Interviewer: Which surface does the binder cover? The target is a DUF1016 N-terminal domain-containing protein from Pseudomonadota: MGAFNGCLAMKKPGTALTPRTAAPVDNSADALYAQIHDVLQQARRQAKRSINQTMVQAYWQVGKLIVEHEQGGEDRAAYGANTLQLLADRLGQEFGRGFSAPNLRNFRQFFLTYTQEEICYTPCSELGWSHFRLLMRVADPAARQWYAREAVSQTWSVAALDRQISTLSPSITSACSPARTRQL

The starting binder has 67 residues: SLTALADELAEFSGLLSDDDRDWLQQSQIYLRVAEKSGELDDEVRRILRIAFDYFSEQIAEAEEEAQ

Computed backbone of the complex, before any changes:
């Protein structure tokens, strides 16, 4: 609940309109259309970002709760052994897809991999959950940050990010740091 | 409802881009959680409607192109 408030005022939009100094052509209505289209596209991107940020923050908080429960459970070790599966069964019944035991383990790893502040700022604030799921496969934090920046700057789809990470395997999957950007 | 609309759009999600399909899935999860809590902010509802209307148009365009 209060968790996603931490991202709502992270940065102001970077809107810059270049003055049109070129000679006007019969495209003046086309120029107006392009400007209106850009405004509408910015609105659509903001809407998508808002939901992505909300869900990413929620999954991070779920991961935090799971880890804190496990740590408290160390004093009562045996009782927590199948808690994650029981939780997944109940959440799946109530909320449907998205809360399977593998996904709950991914949420736990997400909390362990990223700070809340980190997911609130660029590049991570521009990413959705499926991008983070792939990024967590990259063990080296510096490489992980590089892939996040590239995914945002190059507007990589989830599939494109998957290909980029997989192309650099095994060096990526063996916790090796990529020394420099590879062009693919 | 928005949940029903999202579920309907998901049946045609193969006609959406990979990123839009992924985002629609996250929106479905959000809506189910919001319904159980009984809270769906009017501003978020409006945001989701705008995005879903856009997806409907993308699906209709893709269906028309396939004919």
């Amino acid at each position: 609940m209060g968790a996603f408030n931490g991202c709502l005022a992270m940065k102001k939009p970077g809107t810059a309109l270049t003055p049109r100094t070129a000679a006007p052509v019969d495209n003046s209505a086309d120029a107006l259309y392009a400007q209106i289209h850009d405004v509408l596209q910015q609105a659509r991107r903001q809407a998508k970002r808002s939901i992505n940020q909300t869900m990413v923050q929620a999954y991070w908080q779920v991961g935090k709760l799971i880890v804190e429960h496990e740590q408290g459970g160390e004093d009562r070790a045996a009782y927590g052994a199948n808690t994650l599966q029981l939780l997944a069964d109940r959440l799946g019944q109530e909320f449907g897809r998205g809360f399977s035991a593998p996904n709950l383990r991914n949420f736990r790893q997400f909390f362990l991999t990223y700070t809340q502040e980190e997911i609130c700022y660029t590049p991570c604030s521009e990413l959705g959950w499926s991008h983070f799921r792939l990024l967590m496969r990259v063990a080296d934090p510096a490489a992980r940050q590089w892939y996040a920046r590239e995914a945002v700057s190059q507007t990589w789809s989830v599939a494109a990010l998957d290909r980029q990470i997989s192309t650099l395997s095994p060096s990526i999957t063996s916790a090796c740091s990529p020394a420099r950007t590879r062009q693919l | 409802s928005l949940t029903a609309l999202a579920d309907e759009l998901a049946e045609f999600s193969g006609l959406l881009s990979d990123d839009d399909r992924d985002w629609l899935q996250q929106s479905q999860i959000y809506l189910r959680v919001a319904e159980k809590s009984g809270e769906l902010d009017d501003e978020v509802r409006r945001i989701l409607r705008i995005a879903f209307d856009y997806f409907s148009e993308q699906i209709a365009e893709a269906e028309e192109e396939a004919q």

Designer: Its second and third helices cover the target's hydrophobic I51, M55, F95 and F99, bordered by charged R44, K48 and E94. Every structure and outcome here is computed, not measured.

Interviewer: In the binder, I29 rests on target M55 and F99, and L48 on target I51. Does I29R+L48I show enhanced predicted affinity?

Designer: No, diminished, with no reliable pose. Arginine may put charge in a greasy spot, though L48I could contribute. The start remains the running best.

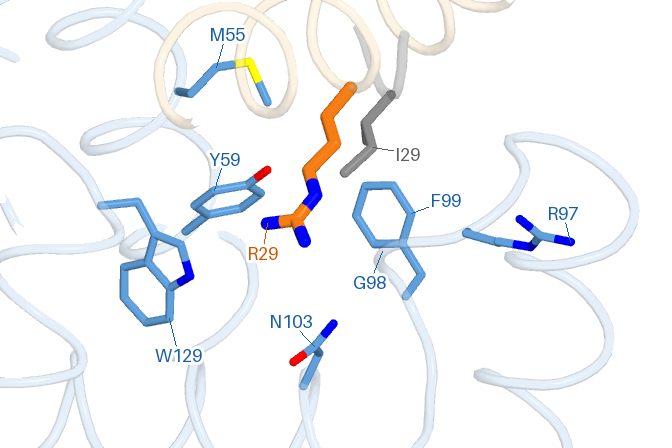
I29R near target M55 and F99, with the old side chain gray, the new one orange and target residues blue. Each close-up shows one of several predicted models, with close polar atoms joined by dashes; the discussion ignores those that don't recur across predictions.

Interviewer: Binder D20 forms a salt bridge with target K48, D22 hydrogen-bonds to S130, V33 touches F95 and Y54 touches R44. Is D20F+D22L+V33S+Y54W a predicted improvement?

Designer: No, a large step backward, without a trustworthy placement. Losing two polar partners and a hydrophobic contact together could explain it.

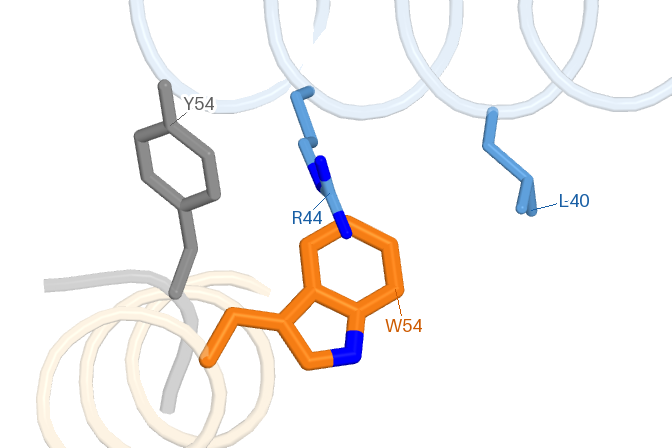
Y54W near target L40 and R44, overlaid on the earlier design's pose.

Interviewer: Binder E11 has no stable contact, and V33 meets target F95. Is E11K+V33I a predicted upgrade?

Designer: Yes, and it becomes the running best. K11 makes no lasting contact, while I33 still meets F95. Its extra carbon may fill space against the ring, though neither mutation is tested alone.

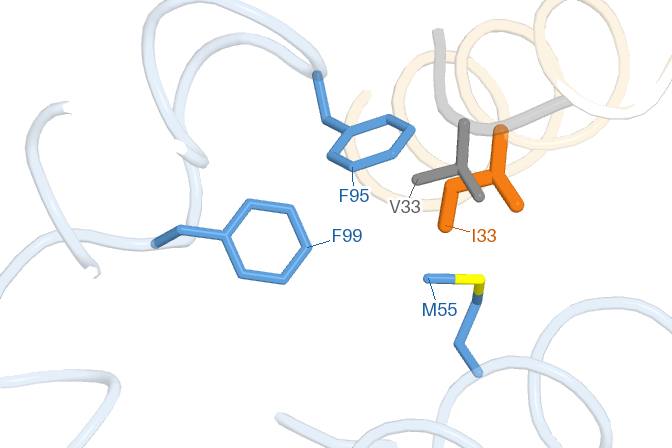
V33I beside target M55, F95 and F99.

Interviewer: Binder Y30 covers target I51, T54 and M55, and K36 lies along E94 and F95. Does Y30H+K36R leave predicted binding intact?

Designer: No, it impairs it. R36 adds a salt bridge to E94, but H30 keeps only M55. The smaller, more polar ring probably costs more than the bridge returns.

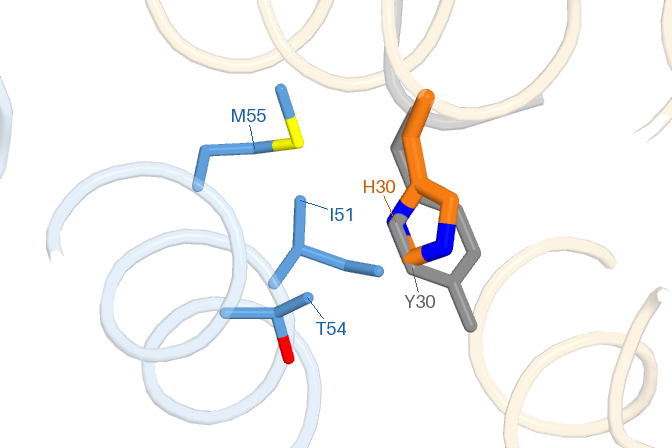
Y30H beside target I51, T54 and M55.

Interviewer: Binder D19 touches target S157 and hydrogen-bonds to V158's backbone. W23 bonds to K48's backbone and leans on K48 and I51. Q28 grazes R97, and K36 meets E94 and F95. Is modelled binding preserved, improved or reduced following D19N+W23F+Q28K+K36R?

Designer: Greatly reduced. The model cannot place this variant reliably, so the cause stays unclear.

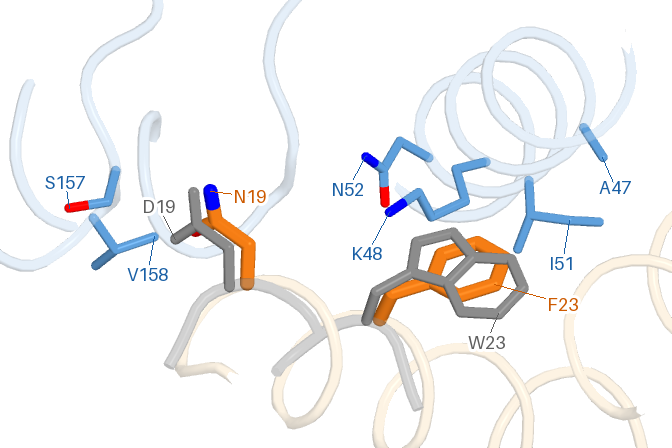
W23F and D19N near target K48, I51, S157 and V158.

Interviewer: Should I expect D19T+W23L, at those same two backbone-bonding residues, to boost binding?

Designer: Yes, a large boost is predicted, making this the running best. The pose shifts. T19 loses its contacts, L23 keeps target K48 and I51 without the hydrogen bond, and binder D20 loses its salt bridge. However, binder S27 now reaches target I51, and I47 reaches S50 and I51. Compact leucine may let the helices settle more snugly, though T19 could share the credit.

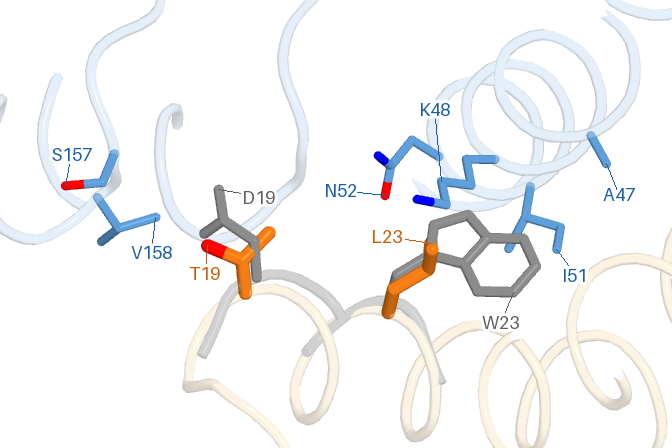
W23L and D19T near target K48, I51, S157 and V158.

Interviewer: Binder Q26 touches and hydrogen-bonds to target Y59, while A51 just brushes target I51. Does Q26S+A51I show enhanced predicted affinity?

Designer: No, sharply diminished. S26 keeps the bond and touches M55, and the binder's new isoleucine meets target A47, K48 and I51. Despite gains at target G98 and Y59, binder S27 and L48 lose target I51, and I47 loses S50. The added bulk may wedge the helices away.

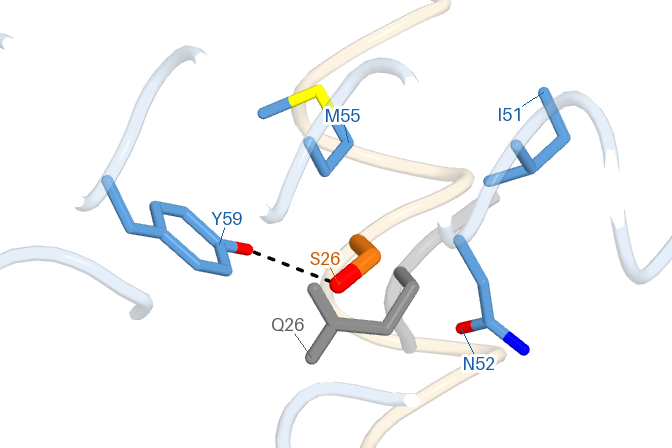
Q26S beside target M55 and Y59.

Interviewer: Binder L23 lies against target K48 and I51, and E43 has no regular partner. Is L23E+E43D a predicted improvement?

Designer: No, a big step backward. D43 remains unpartnered. E23 gains a salt bridge to K48 and a hydrogen bond to N52 but leaves I51, and binder I47, L48 and Y54 all lose contacts. Polar bonds seem a poor trade for that hydrophobic cover.

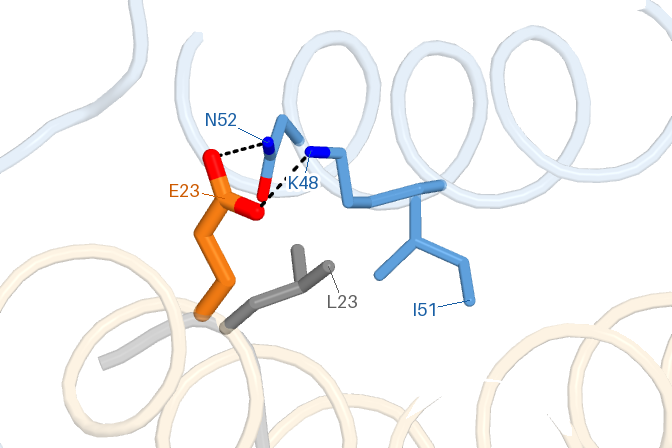
L23E beside target K48, I51 and N52.

Interviewer: Binder Q25 skims target R97 and G98, E43 and R46 lack stable contacts, and I47 spans target A47, S50 and I51. Is Q25V+E43D+R46M+I47A a predicted upgrade?

Designer: No, a severe downgrade, with no dependable pose. Truncating I47 is a plausible cause, since it is the best connected of the four.

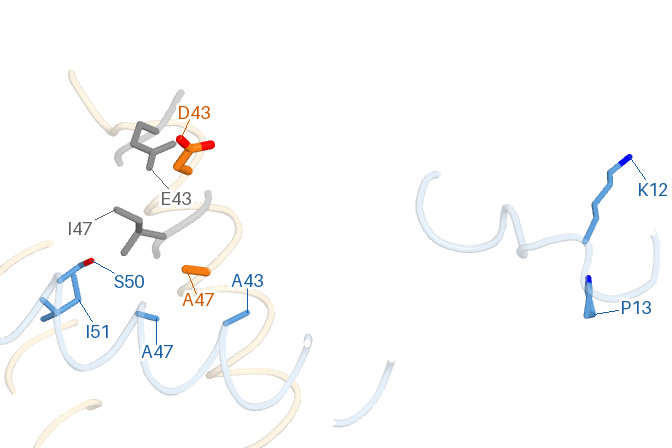
I47A and E43D near target A47, S50 and I51.

Interviewer: Binder L23 touches target K48 and I51, I29 touches M55 and F99, K36 touches E94 and F95, and I50 touches A43, R44 and A47. Does L23E+I29L+K36Y+I50Y leave predicted binding intact?

Designer: No, it badly impairs it, and the placement is uncertain. L23E again accompanies a large loss, but three other interface positions change too.

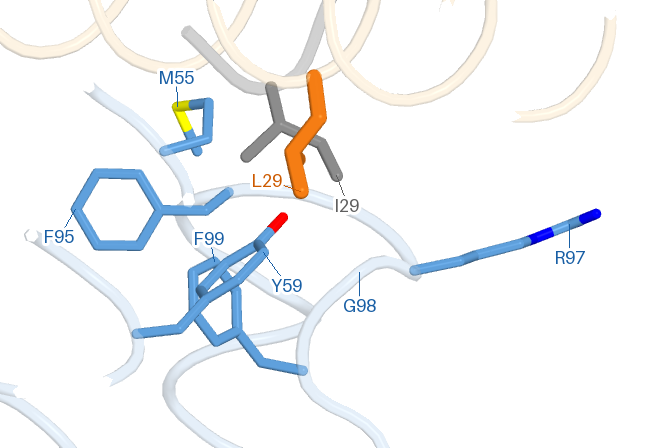
I29L near target M55, F95 and F99.

Interviewer: Binder I33 meets target F95, and E57 forms a salt bridge with R44. How does modelled binding fare following I33L+E57P?

Designer: It is strongly reduced, with no convincing pose. Proline cannot form that bridge and tends to break helices, so leucine may not be responsible.

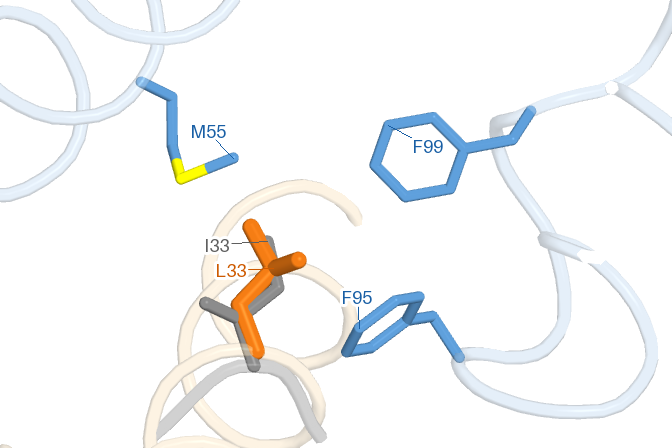
I33L near target M55, F95 and F99.

Interviewer: Binder I29 sits on target M55 and F99, and I47 on A47, S50 and I51. Should I expect I29Y+I47V to boost binding?

Designer: No, expect a decline. Y29 leaves both partners to hydrogen-bond with G98's backbone, and shorter V47 loses S50. Both changes probably loosen the hydrophobic fit.

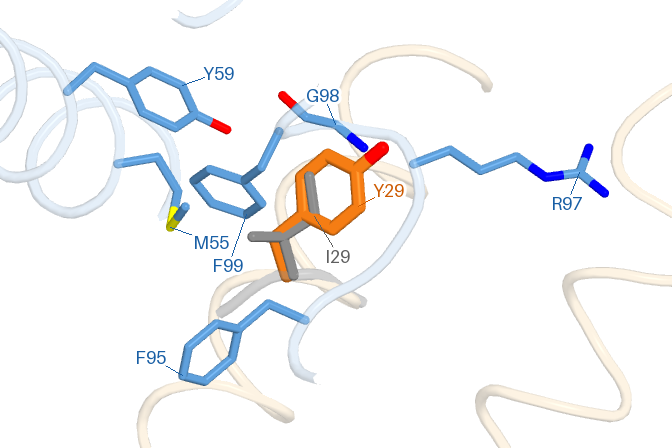
I29Y near target M55, G98 and F99.

Interviewer: Binder Q25 grazes target R97 and G98, and R32 lies on F95. Does Q25G+R32M show enhanced predicted affinity?

Designer: No, comparable, so the running best stays. G25 has no persistent contact, while M32 keeps F95. That suggests position 32 contributes a flexible chain more than a charge.

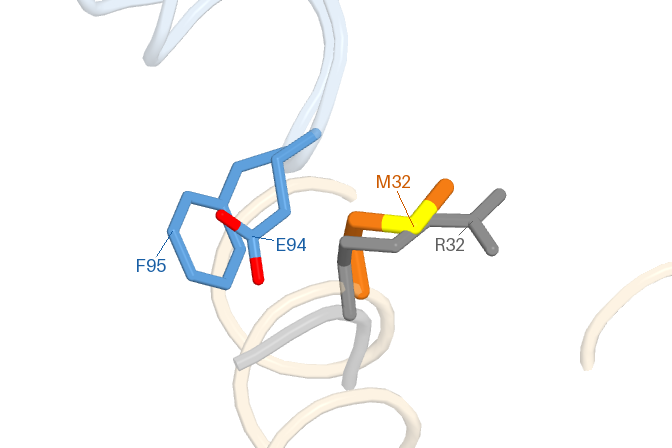
R32M beside target E94 and F95.

Interviewer: With binder R32 on target F95 and A51 lightly touching target I51, is R32Y+A51G a predicted improvement?

Designer: No, a step backward. Y32 only skims F95, G51 loses its contact, and binder K36 loses E94. A rigid ring may fit poorly, and glycine may weaken the helix.

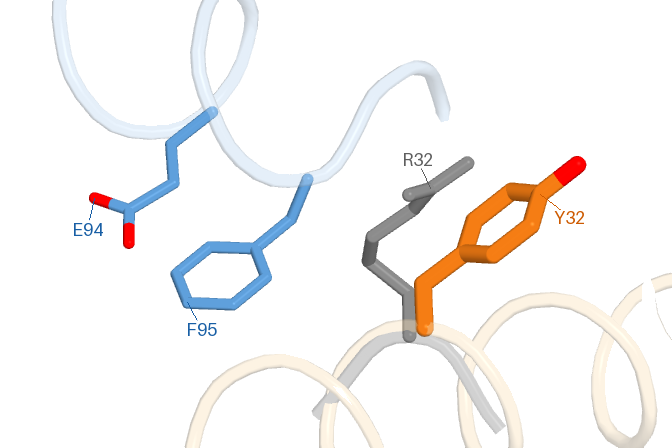
R32Y beside target E94 and F95.

Interviewer: Binder D22 hydrogen-bonds to target S130, and R32 rests on F95. Is D22Q+R32K a predicted upgrade?

Designer: No, more of a sidegrade, and it is not kept. Q22 retains the bond and K32 the contact, so neither role seems to need the original residue.

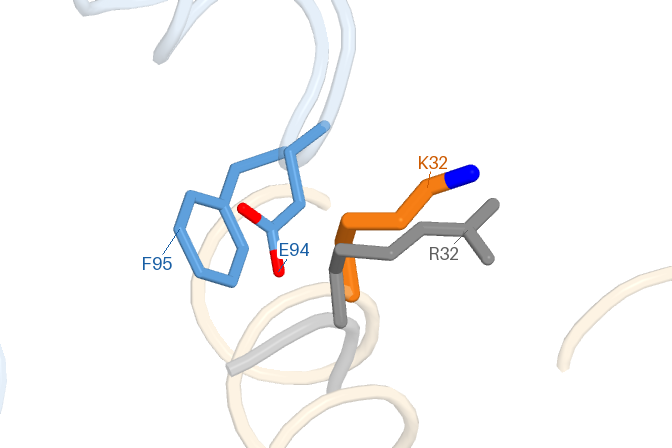
R32K beside target E94 and F95.

Interviewer: Binder S13, T19 and E64 lack stable contacts, and S27 touches target I51. Does S13A+T19D+S27A+E64A leave predicted binding intact?

Designer: Yes, and it improves it, becoming the running best. D19 recovers target S157 and the bond to V158's backbone, A27 keeps I51, and A13 and A64 remain unpartnered. The restored bond and helix-favoring alanines may both help. D19's return also hints that leucine drove the gain from D19T+W23L.

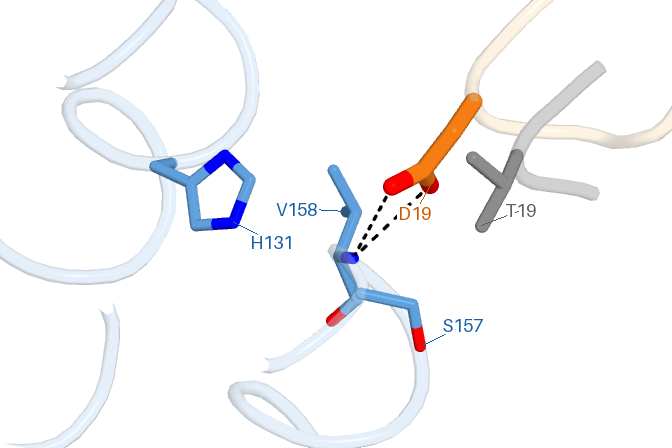
T19D beside target H131, S157 and V158.

Interviewer: Binder R32 still meets target F95, and A51 brushes target I51. Is modelled binding preserved, improved or reduced following R32Y+A51V?

Designer: Reduced. Y32 touches E94 and F95, and V51 touches target A47, K48 and I51, but binder K36 again loses E94. Tyrosine may displace that lysine, or valine may crowd the interface.

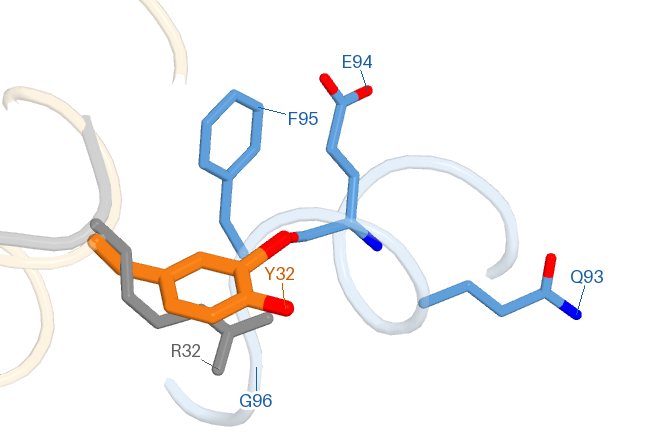
R32Y near target E94, F95 and G96.

Interviewer: Binder Y30 covers target I51, T54 and M55, R32 meets F95, I47 spans A47, S50 and I51, and E61 has no regular partner. Should I expect Y30F+R32K+I47M+E61D to boost binding?

Designer: No, expect a steep decline. Each new residue has the same partners as before, so the contacts do not explain it.

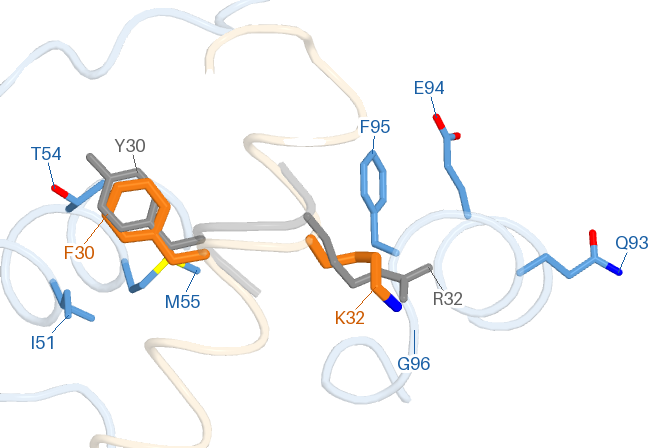
Y30F and R32K near target I51, T54, M55 and F95.

Interviewer: Which design is best overall?

Designer: The one carrying E11K+S13A+W23L+S27A+V33I+E64A, predicted to bind far better than the start, with a confidently modelled interface: SLTALADELAKFAGLLSDDDRDLLQQAQIYLRIAEKSGELDDEVRRILRIAFDYFSEQIAEAEAEAQ

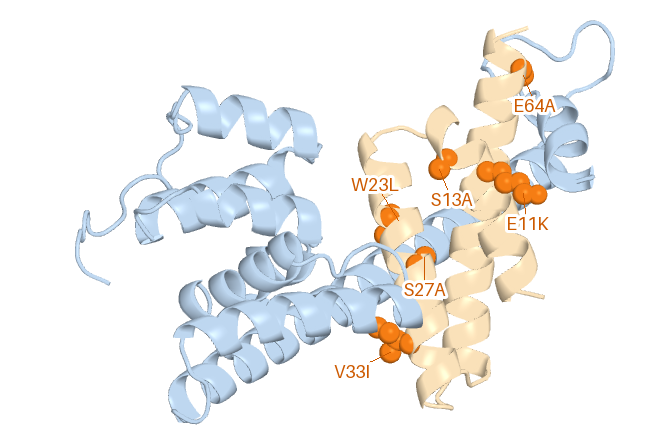
The final complex, target pale blue and binder pale orange, with side chains that differ from the start as orange spheres.

Interviewer: What does this target want from a binder?

Designer: The predictions favor close hydrophobic cover: binder L23, A27, I47 and L48 around target I51, Y30 across I51, T54 and M55, I29 on M55 and F99, and I33 on F95. Binder I50 and Y54 rest against target R44, and alanine seems to suit binder position 51.

Around that core, they favor binder D19 bonding to target V158's backbone, a hydrogen-bonding residue at 22 for S130, Q26 for Y59, K36 along E94 and F95, and E57 paired with R44. Binder position 32 accepts long, flexible side chains.

Since mutations always come in groups, the warnings are inferences. The predictions disfavor charge at binder 23 or 29, tyrosine at 32, shortening 47, enlarging 51, proline in the third helix, and giving up hydrophobic contact for an extra polar bond.